# Designing an antibody Fv against a Flavobacteriaceae acyl carrier protein

The target was an acyl carrier protein from Flavobacteriaceae.

Target sequence: MKKDFLKNFESILDEEPNFKLEMNSKFRDLDEWDSLTALSLIVMLDEKYNVKLSGDQIKVFETLEDIFNIL

Starting Fv, with heavy and light chains each numbered sequentially: VH: QVQLQQPGAELVKPGASVKMSCKASGYIFTGYYITWVKQRPGQGLEWIGDILAYDGKTNYNEKFKSKATLTVDTSSSTAYMQLRSLTSEDSAVYYCARSPIGRASPEGGMAYWGQGTSVTVSS VL: DIVLTQSPVSLAVSLGQRATISCRASESLKHRKLDLLYWYQQKPGQAPKLLIYRASNLASGIPARFSGSGSRTDFTLTIHPVEADDVATYYCQQDYKRPFTFGGGTKLEIK

Modelled complex:
């Protein structure tokens, strides 16, 4: 479900997002986005959705919906 | 299932070094910290430090910085702690535990621990 | 370093009654909306077991008779009703800033 995905995505962050997370949100626009956040995303996708991605594969996605569509 | 496996006991002589392992399974080893904790007999818990398995970056409690060295071997999903220049004060149980990168994680804190390695420094 | 002071050092509680354990931090543990305080149970010969994460959240598999409350510097672990299986030492711990630190522990006994 899209709402569950947004909740799971928010849980990888240490801080409240600097903008409201929606499916069309560009996740690299988050103030907190860095290499550790990317690693946390990769781990969450594997653990929650059994989707295995590399750091290079994450680079091709822009929005949260892009990620959701491969789940 | 997440598991952290530690050897049960080490008997060592004063002045020597000991290197103990923490073998991880059941999760993405590189996506977490391994945290090390000391407990002397009948006493409380002390945080020694942690290591991010992804890149081997370490953070040490200053109290232990000259005593302990933390490393990882990602090919075997194993973390190591070496204690040097052992004295009777180093006789303790040493635990490894998994710590999340993000503090907002639904499974925050140290939910998974090894069973501990009992180090006895004989004098 | 953040000092966590637990009280009491030990307590004895009758079966079925309430046990209350306090943890006070030398500085606020609040990061935005999160209170970065954790509670662990430890029985002799065993590793610590996570009970409560981020002050008030019950860890997976932990009975609902355990609960946590508090914010910033003052935190409480409550056990109600106390059962024989709860005989253990309880530790608070912070991961607000490194070095992470533990409280001195509170021993719970059945009287």
């Amino acid at each position: 479900m899209k709402k569950d995905f947004l909740k799971n995505f928010e849980s990888i962050l240490d801080e409240e997002p600097n903008f409201k997370l929606e499916m069309n949100s560009k996740f690299r626009d988050l103030d907190e986005w860095d290499s550790l956040t990317a690693l946390s995303l990769i781990v969450m996708l594997d653990e929650k959705y059994n989707v295995k991605l590399s750091g290079d594969q994450i680079k091709v996605f822009e929005t949260l919906e892009d990620i959701f569509n491969i789940l | 299932q997440v598991q952290l496996q530690q050897p049960g006991a080490e008997l060592v002589k004063p002045g020597a070094s000991v290197k103990m392992s923490c073998k991880a399974s059941g999760y993405i080893f590189t996506g977490y910290y391994i945290t090390w904790v000391k407990q002397r007999p009948g006493q409380g818990l002390e945080w020694i430090g942690d290591i991010l398995a992804y890149d081997g970056k370490t953070n040490y409690n200053e109290k232990f910085k000259s005593k302990a060295t933390l490393t990882v071997d990602t090919s075997s999903s194993t973390a190591y702690m070496q204690l040097r220049s052992l004295t009777s004060e180093d006789s303790a149980v040493y635990y490894c535990a998994r710590s999340p990168i993000g503090r907002a994680s639904p499974e925050g804190g140290m939910a998974y621990w090894g069973q501990g390695t009992s180090v006895t420094v004989s004098s | 370093d953040i000092v966590l002071t637990q009280s009491p050092v030990s307590l004895a509680v009758s079966l079925g009654q309430r046990a209350t354990i306090s943890c006070r931090a030398s500085e606020s543990l609040k990061h935005r909306k999160l209170d970065l305080l954790y509670w662990y149970q430890q029985k002799p010969g065993q590793a610590p077991k996570l009970l409560i994460y981020r002050a008030s959240n019950l860890a997976s598999g932990i009975p609902a008779r355990f609960s946590g409350s508090g914010s910033r510097t003052d935190f409480t672990l409550t056990i109600h009703p106390v059962e024989a299986d709860d005989v253990a030492t309880y530790y608070c711990q912070q991961d607000y800033k490194r070095p992470f630190t533990f409280g001195g522990g509170t021993k719970l006994e059945i009287k």

Every structure and outcome here is a computed prediction, and none was measured in the laboratory.

Design 1. Heavy I28→T in CDR-H1 was paired with light R32→K in CDR-L1. Neither old residue had assignable contacts, because the starting Fv could not be placed reliably on the target. The pair came out behind in the prediction. The placement remained uncertain, so no contacts explained the result, and the starting design stayed the incumbent.

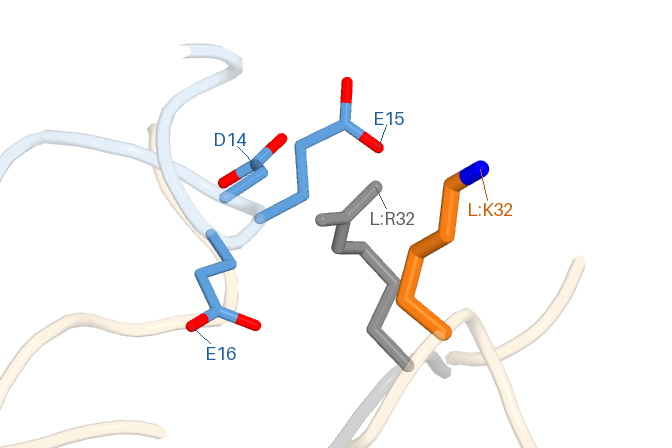
Light R32→K with target D14, E15 and E16, showing the old side chain in gray, the new one in orange and target residues in blue. Only one of the repeated predictions is pictured each time, with dashes for its possible hydrogen bonds; the description keeps to bonds found in a majority of the models.

Design 2. Heavy G102→R put a long, charged side chain into CDR-H3, where the glycine had no defined contacts. This was predicted to be beneficial and became the incumbent. The Fv now had a credible pose, in which the arginine formed a salt bridge with target E32, hydrogen-bonded to T37 and the I12 backbone, and lay against I12 and D14. Its reach and positive charge probably anchored the loop in this acidic region.

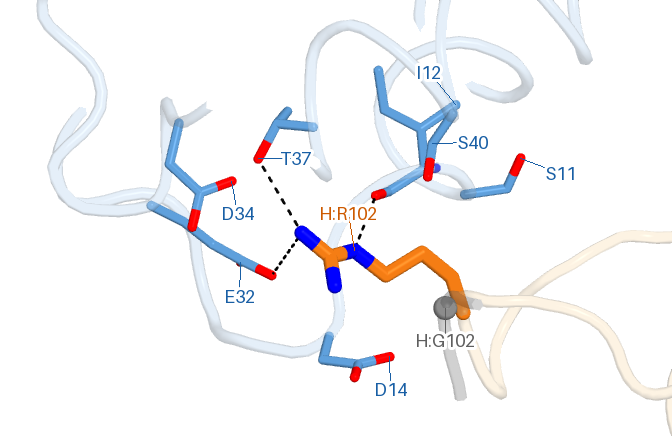
Heavy G102→R with target S11, I12, D14, E32, D34, T37 and S40.

Design 3. Heavy T30→Y enlarged a CDR-H1 residue that only grazed target L39. The prediction was neutral, and the incumbent stood. The tyrosine covered target L39, I42 and V43 and hydrogen-bonded to D46, but the pose shifted. Among other rearrangements, heavy Y32 left target V43 and heavy R102 lost its bond to the I12 backbone, so gains and losses may have cancelled.

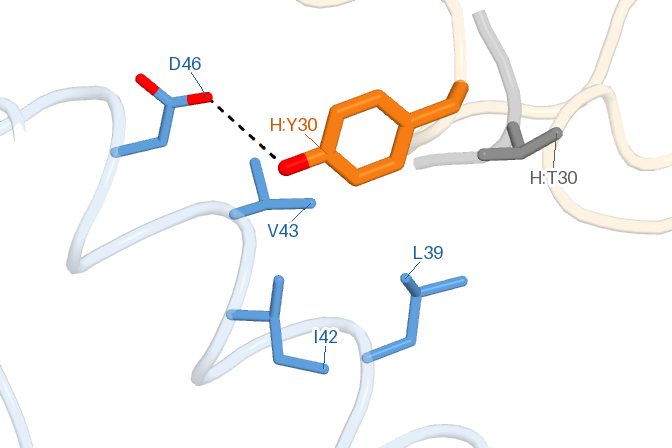
Heavy T30→Y with target L39, I42, V43 and D46.

Design 4. Heavy Y32→K in CDR-H1 came with heavy R98→N in CDR-H3. The tyrosine had rested on target V43 and hydrogen-bonded to E47, which the arginine touched lightly. The combination was predicted to be deleterious and was dropped. The lysine formed a salt bridge with E47 but gave up V43, while the asparagine made no lasting contact. The new bridge apparently could not offset the losses, though neither change could be blamed alone.

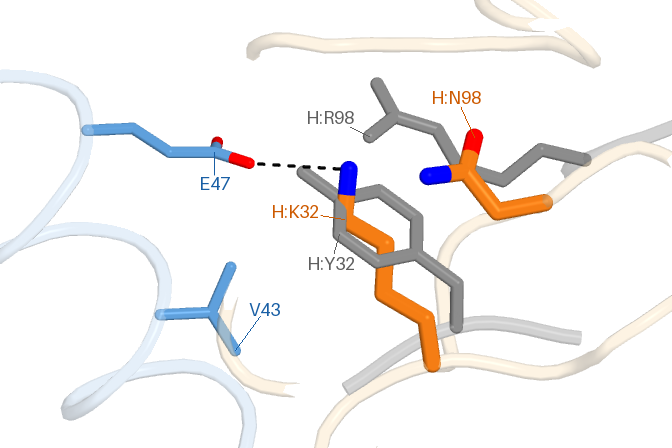
Heavy Y32→K and R98→N with target V43 and E47.

Design 5. Heavy I101→L altered the branching of a CDR-H3 side chain that sat against target L39. It came out level with the incumbent and was not kept. Leucine retained L39 and also reached S40, suggesting that either hydrophobic shape fitted.

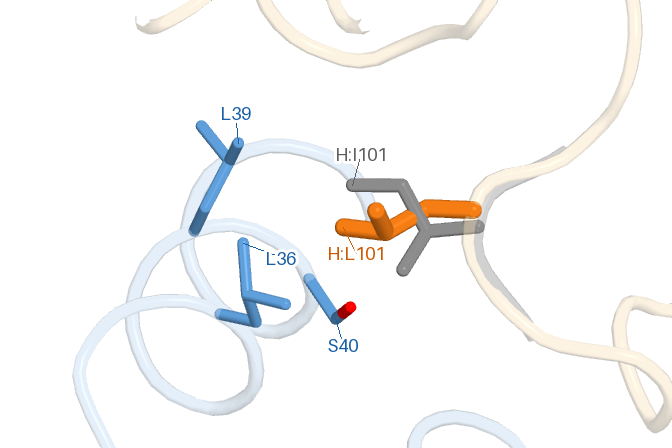
Heavy I101→L with target L36, L39 and S40.

Design 6. Heavy Y32→W was combined with heavy L52→D in CDR-H2. The tyrosine contacted target V43 and E47, and the leucine brushed L36. This design fell far behind in the prediction and was discarded. No reliable pose remained. The larger ring may have crowded the target helix, or the aspartate may have been ill-suited to a leucine neighbor on an acidic protein.

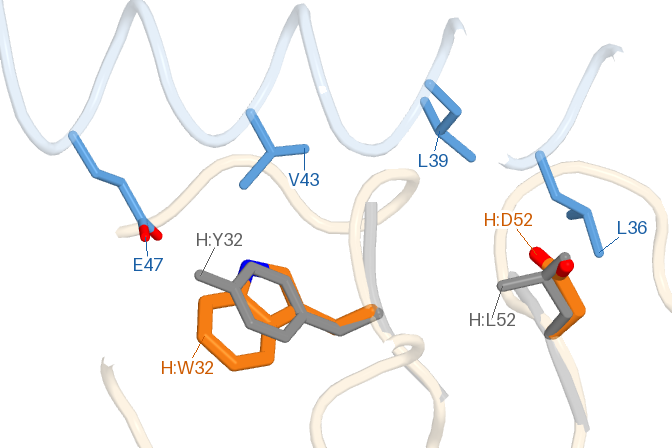
Heavy Y32→W and L52→D, laid onto the earlier design's pose, with target L36, L39, V43 and E47.

Design 7. Heavy R102→L replaced the arginine that engaged target I12, D14, E32 and T37. The change was predicted to be strongly deleterious, and arginine stayed. As with glycine, the Fv could not be placed with confidence. Leucine can neither form a salt bridge nor donate side-chain hydrogen bonds, so hydrophobic bulk alone seemed insufficient here.

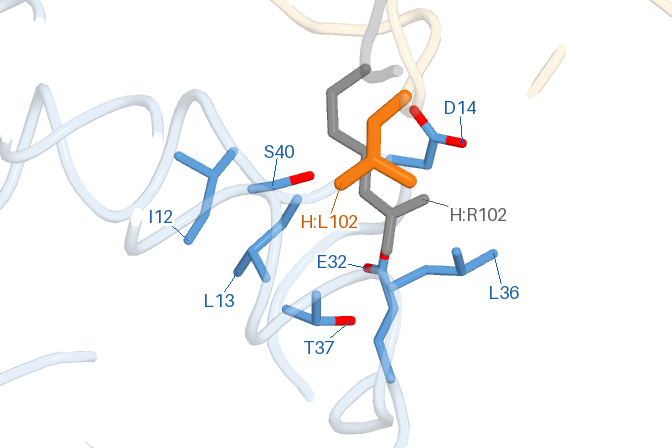
Heavy R102→L with target I12, L13, D14, E32, L36, T37 and S40.

Design 8. Heavy A104→N gave a polar side chain to a CDR-H3 position that leaned on target S11. It came out ahead in the prediction and became the incumbent. The asparagine hydrogen-bonded to the backbone of target E10 and L13, and its own backbone bonded to D14. Light H31 also switched from the target's D14 backbone to E15. The amide probably suited backbone groups left exposed where the target helix turns into a loop.

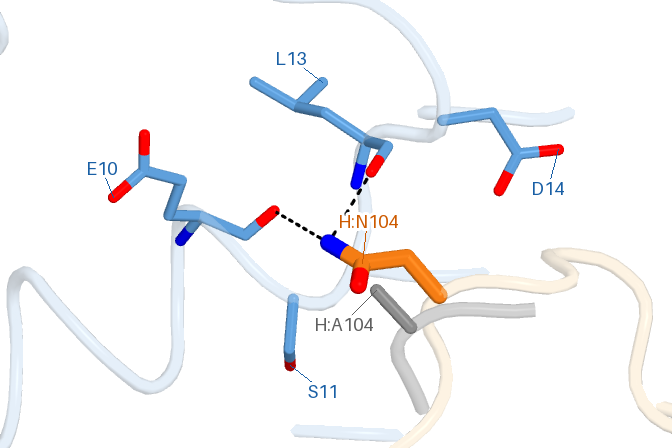
Heavy A104→N with target E10, S11, L13 and D14.

Design 9. Heavy Y32→I was joined by heavy S105→A in CDR-H3. The tyrosine still contacted target V43 and E47, while the serine barely met S11. Together they came out behind in the prediction, leaving the incumbent in place. The isoleucine found no steady partner, although heavy A105 made a backbone-to-backbone hydrogen bond with target S11 and heavy R98 gained a salt bridge with E47. Losing the contacts at heavy position 32 may have outweighed those gains.

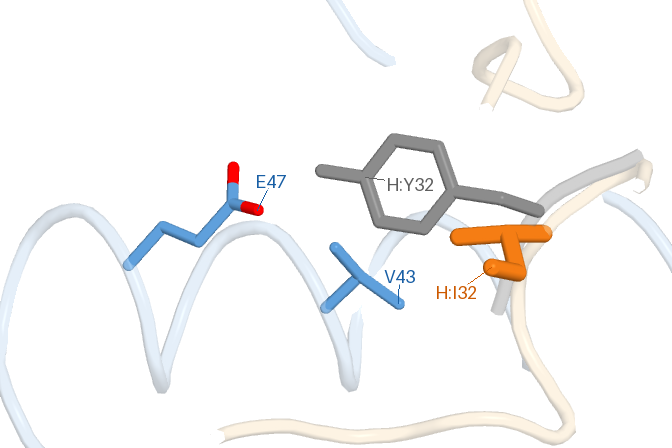
Heavy Y32→I with target V43 and E47.

Design 10. Heavy P106→A removed a CDR-H3 proline that lay against target S11. The predicted effect was neutral, and proline was retained. Alanine only skimmed target K48, which suggested that the ring's contact contributed little.

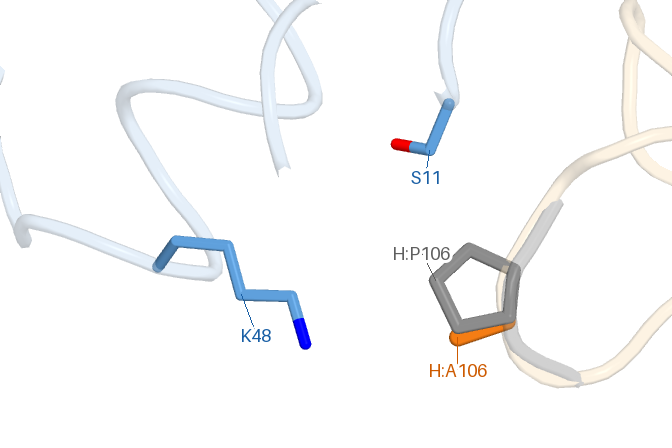
Heavy P106→A with target S11 and K48.

Design 11. Heavy A53→P in CDR-H2 was combined with heavy S105→A. The alanine had no steady target contact, and the serine grazed S11. The pair was predicted to be beneficial and was carried forward. Neither position changed its contacts, but heavy R98 formed a salt bridge with target E47, heavy R102 reached L13, and heavy I28 left V43. The benefit was probably indirect, perhaps through loop shape, and this comparison could not divide the credit.

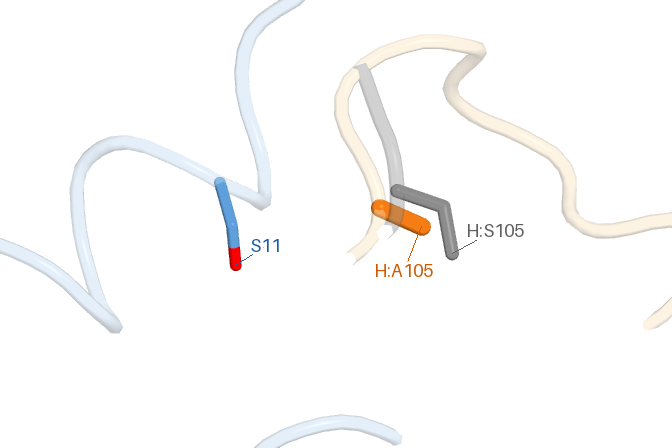
Heavy S105→A with target S11.

Design 12. Heavy Y32→I was tried on the new incumbent, again replacing the tyrosine that contacted target V43 and E47. It came out ahead in the prediction and was adopted. This time the isoleucine packed against V43, heavy I28 settled onto target I42 and V43, and heavy A105 bonded to the S11 backbone. With heavy R98 already pairing with E47, the tyrosine hydroxyl may have been dispensable. This sequence differed from design 9 only by heavy P53, suggesting that the proline helped the isoleucine fit.

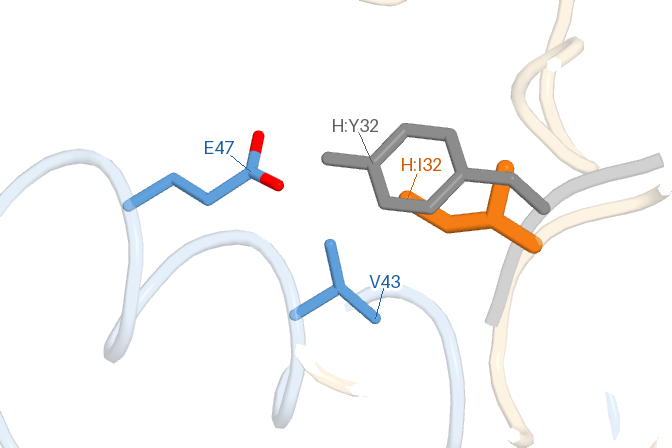
Heavy Y32→I with target V43 and E47.

Design 13. Heavy T30→Y was revisited, with the threonine still at the fringe of target L39. The prediction showed no real difference, and threonine stayed. The tyrosine rested on L39 alone. As in design 3, added contact here did not appear to add value.

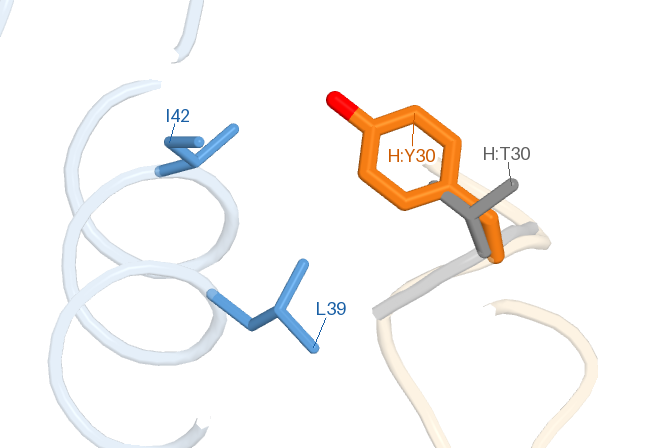
Heavy T30→Y with target L39 and I42.

Design 14. Heavy I101→E placed an acid where isoleucine packed against target L36 and L39. The design came out far behind in the prediction and was set aside. Glutamate barely reached target L36 and S40. Heavy R102 gained a salt bridge with target D14 but lost the one with D34, along with its packing on L13 and D14. A charge on this hydrophobic patch probably both sacrificed packing and disturbed the neighboring anchor.

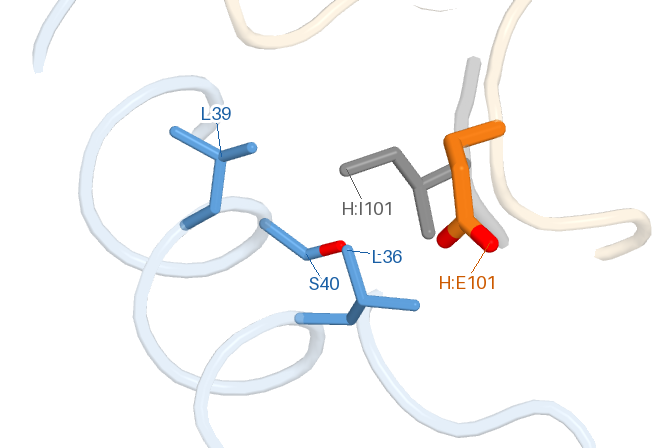
Heavy I101→E with target L36, L39 and S40.

Design 15. Heavy P106→A was repeated, with the proline now resting on target K48. It was again predicted to be neutral and was not adopted. Alanine touched target S11 and K48 only lightly, consistent with a peripheral role for this position.

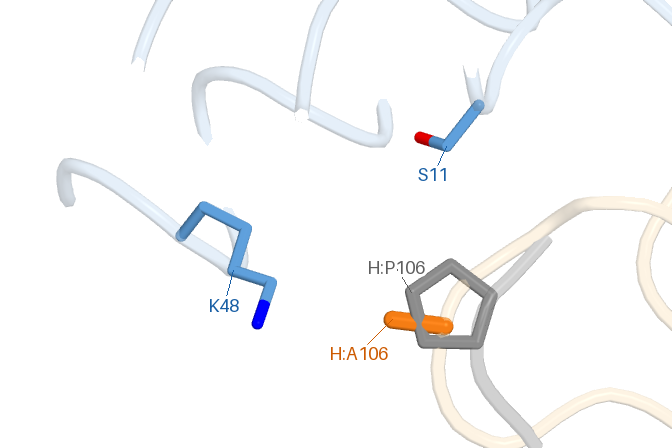
Heavy P106→A with target S11 and K48.

Design 16. Heavy R98→G removed the side chain that formed a salt bridge with target E47. The predicted effect was severely deleterious, and the incumbent stood. The Fv no longer had a dependable pose. Loss of the charge pair was a likely cause, though glycine may also have loosened the base of CDR-H3.

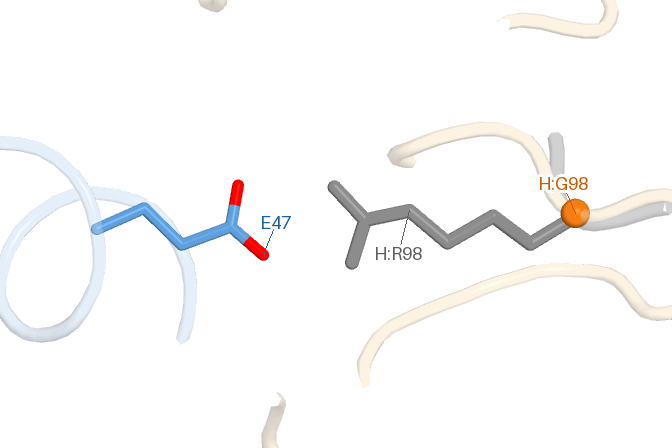
Heavy R98→G, laid onto the earlier design's pose, with target E47.

The best overall was design 12, carrying heavy Y32→I, A53→P, G102→R, A104→N and S105→A. It came out far ahead of the start in the prediction, with a confidently modelled interface.

Final Fv: VH: QVQLQQPGAELVKPGASVKMSCKASGYIFTGIYITWVKQRPGQGLEWIGDILPYDGKTNYNEKFKSKATLTVDTSSSTAYMQLRSLTSEDSAVYYCARSPIRRNAPEGGMAYWGQGTSVTVSS VL: DIVLTQSPVSLAVSLGQRATISCRASESLKHRKLDLLYWYQQKPGQAPKLLIYRASNLASGIPARFSGSGSRTDFTLTIHPVEADDVATYYCQQDYKRPFTFGGGTKLEIK

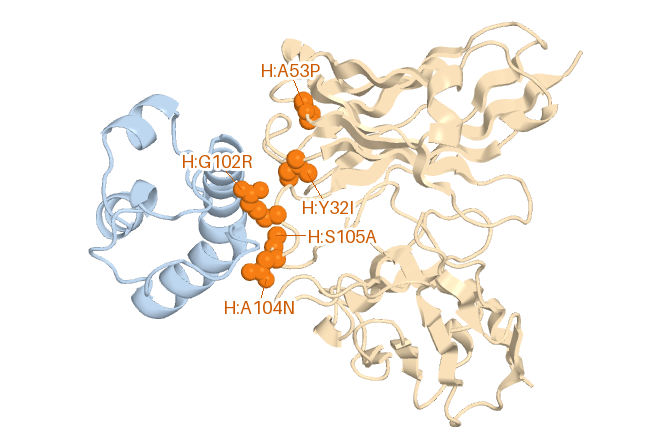
The whole final complex, with the target in pale blue, the binder in pale orange and side chains that differ from the start as orange spheres.

The predictions favored positive charge facing the target's acidic residues. Heavy R102 was central, pairing with target E32 and D34 and hydrogen-bonding to T37 and the I12 backbone. Heavy R98 paired with target E47. Heavy R103 met target D14 and light R32 met E15, although neither was tested alone. Beside target E10 to D14, the predictions preferred a small amide at heavy 104, able to bond to the backbone.

The helical face of target L36, L39, I42 and V43 was best matched by hydrophobic side chains: isoleucine or leucine at heavy 101, isoleucine at heavy 28, and isoleucine at heavy 32 when heavy P53 was present. Tyrosine at heavy 30 and alanine at heavy 106 made little difference. The predictions argued against removing the arginine at heavy 98 or 102, and against placing an acid on the hydrophobic face.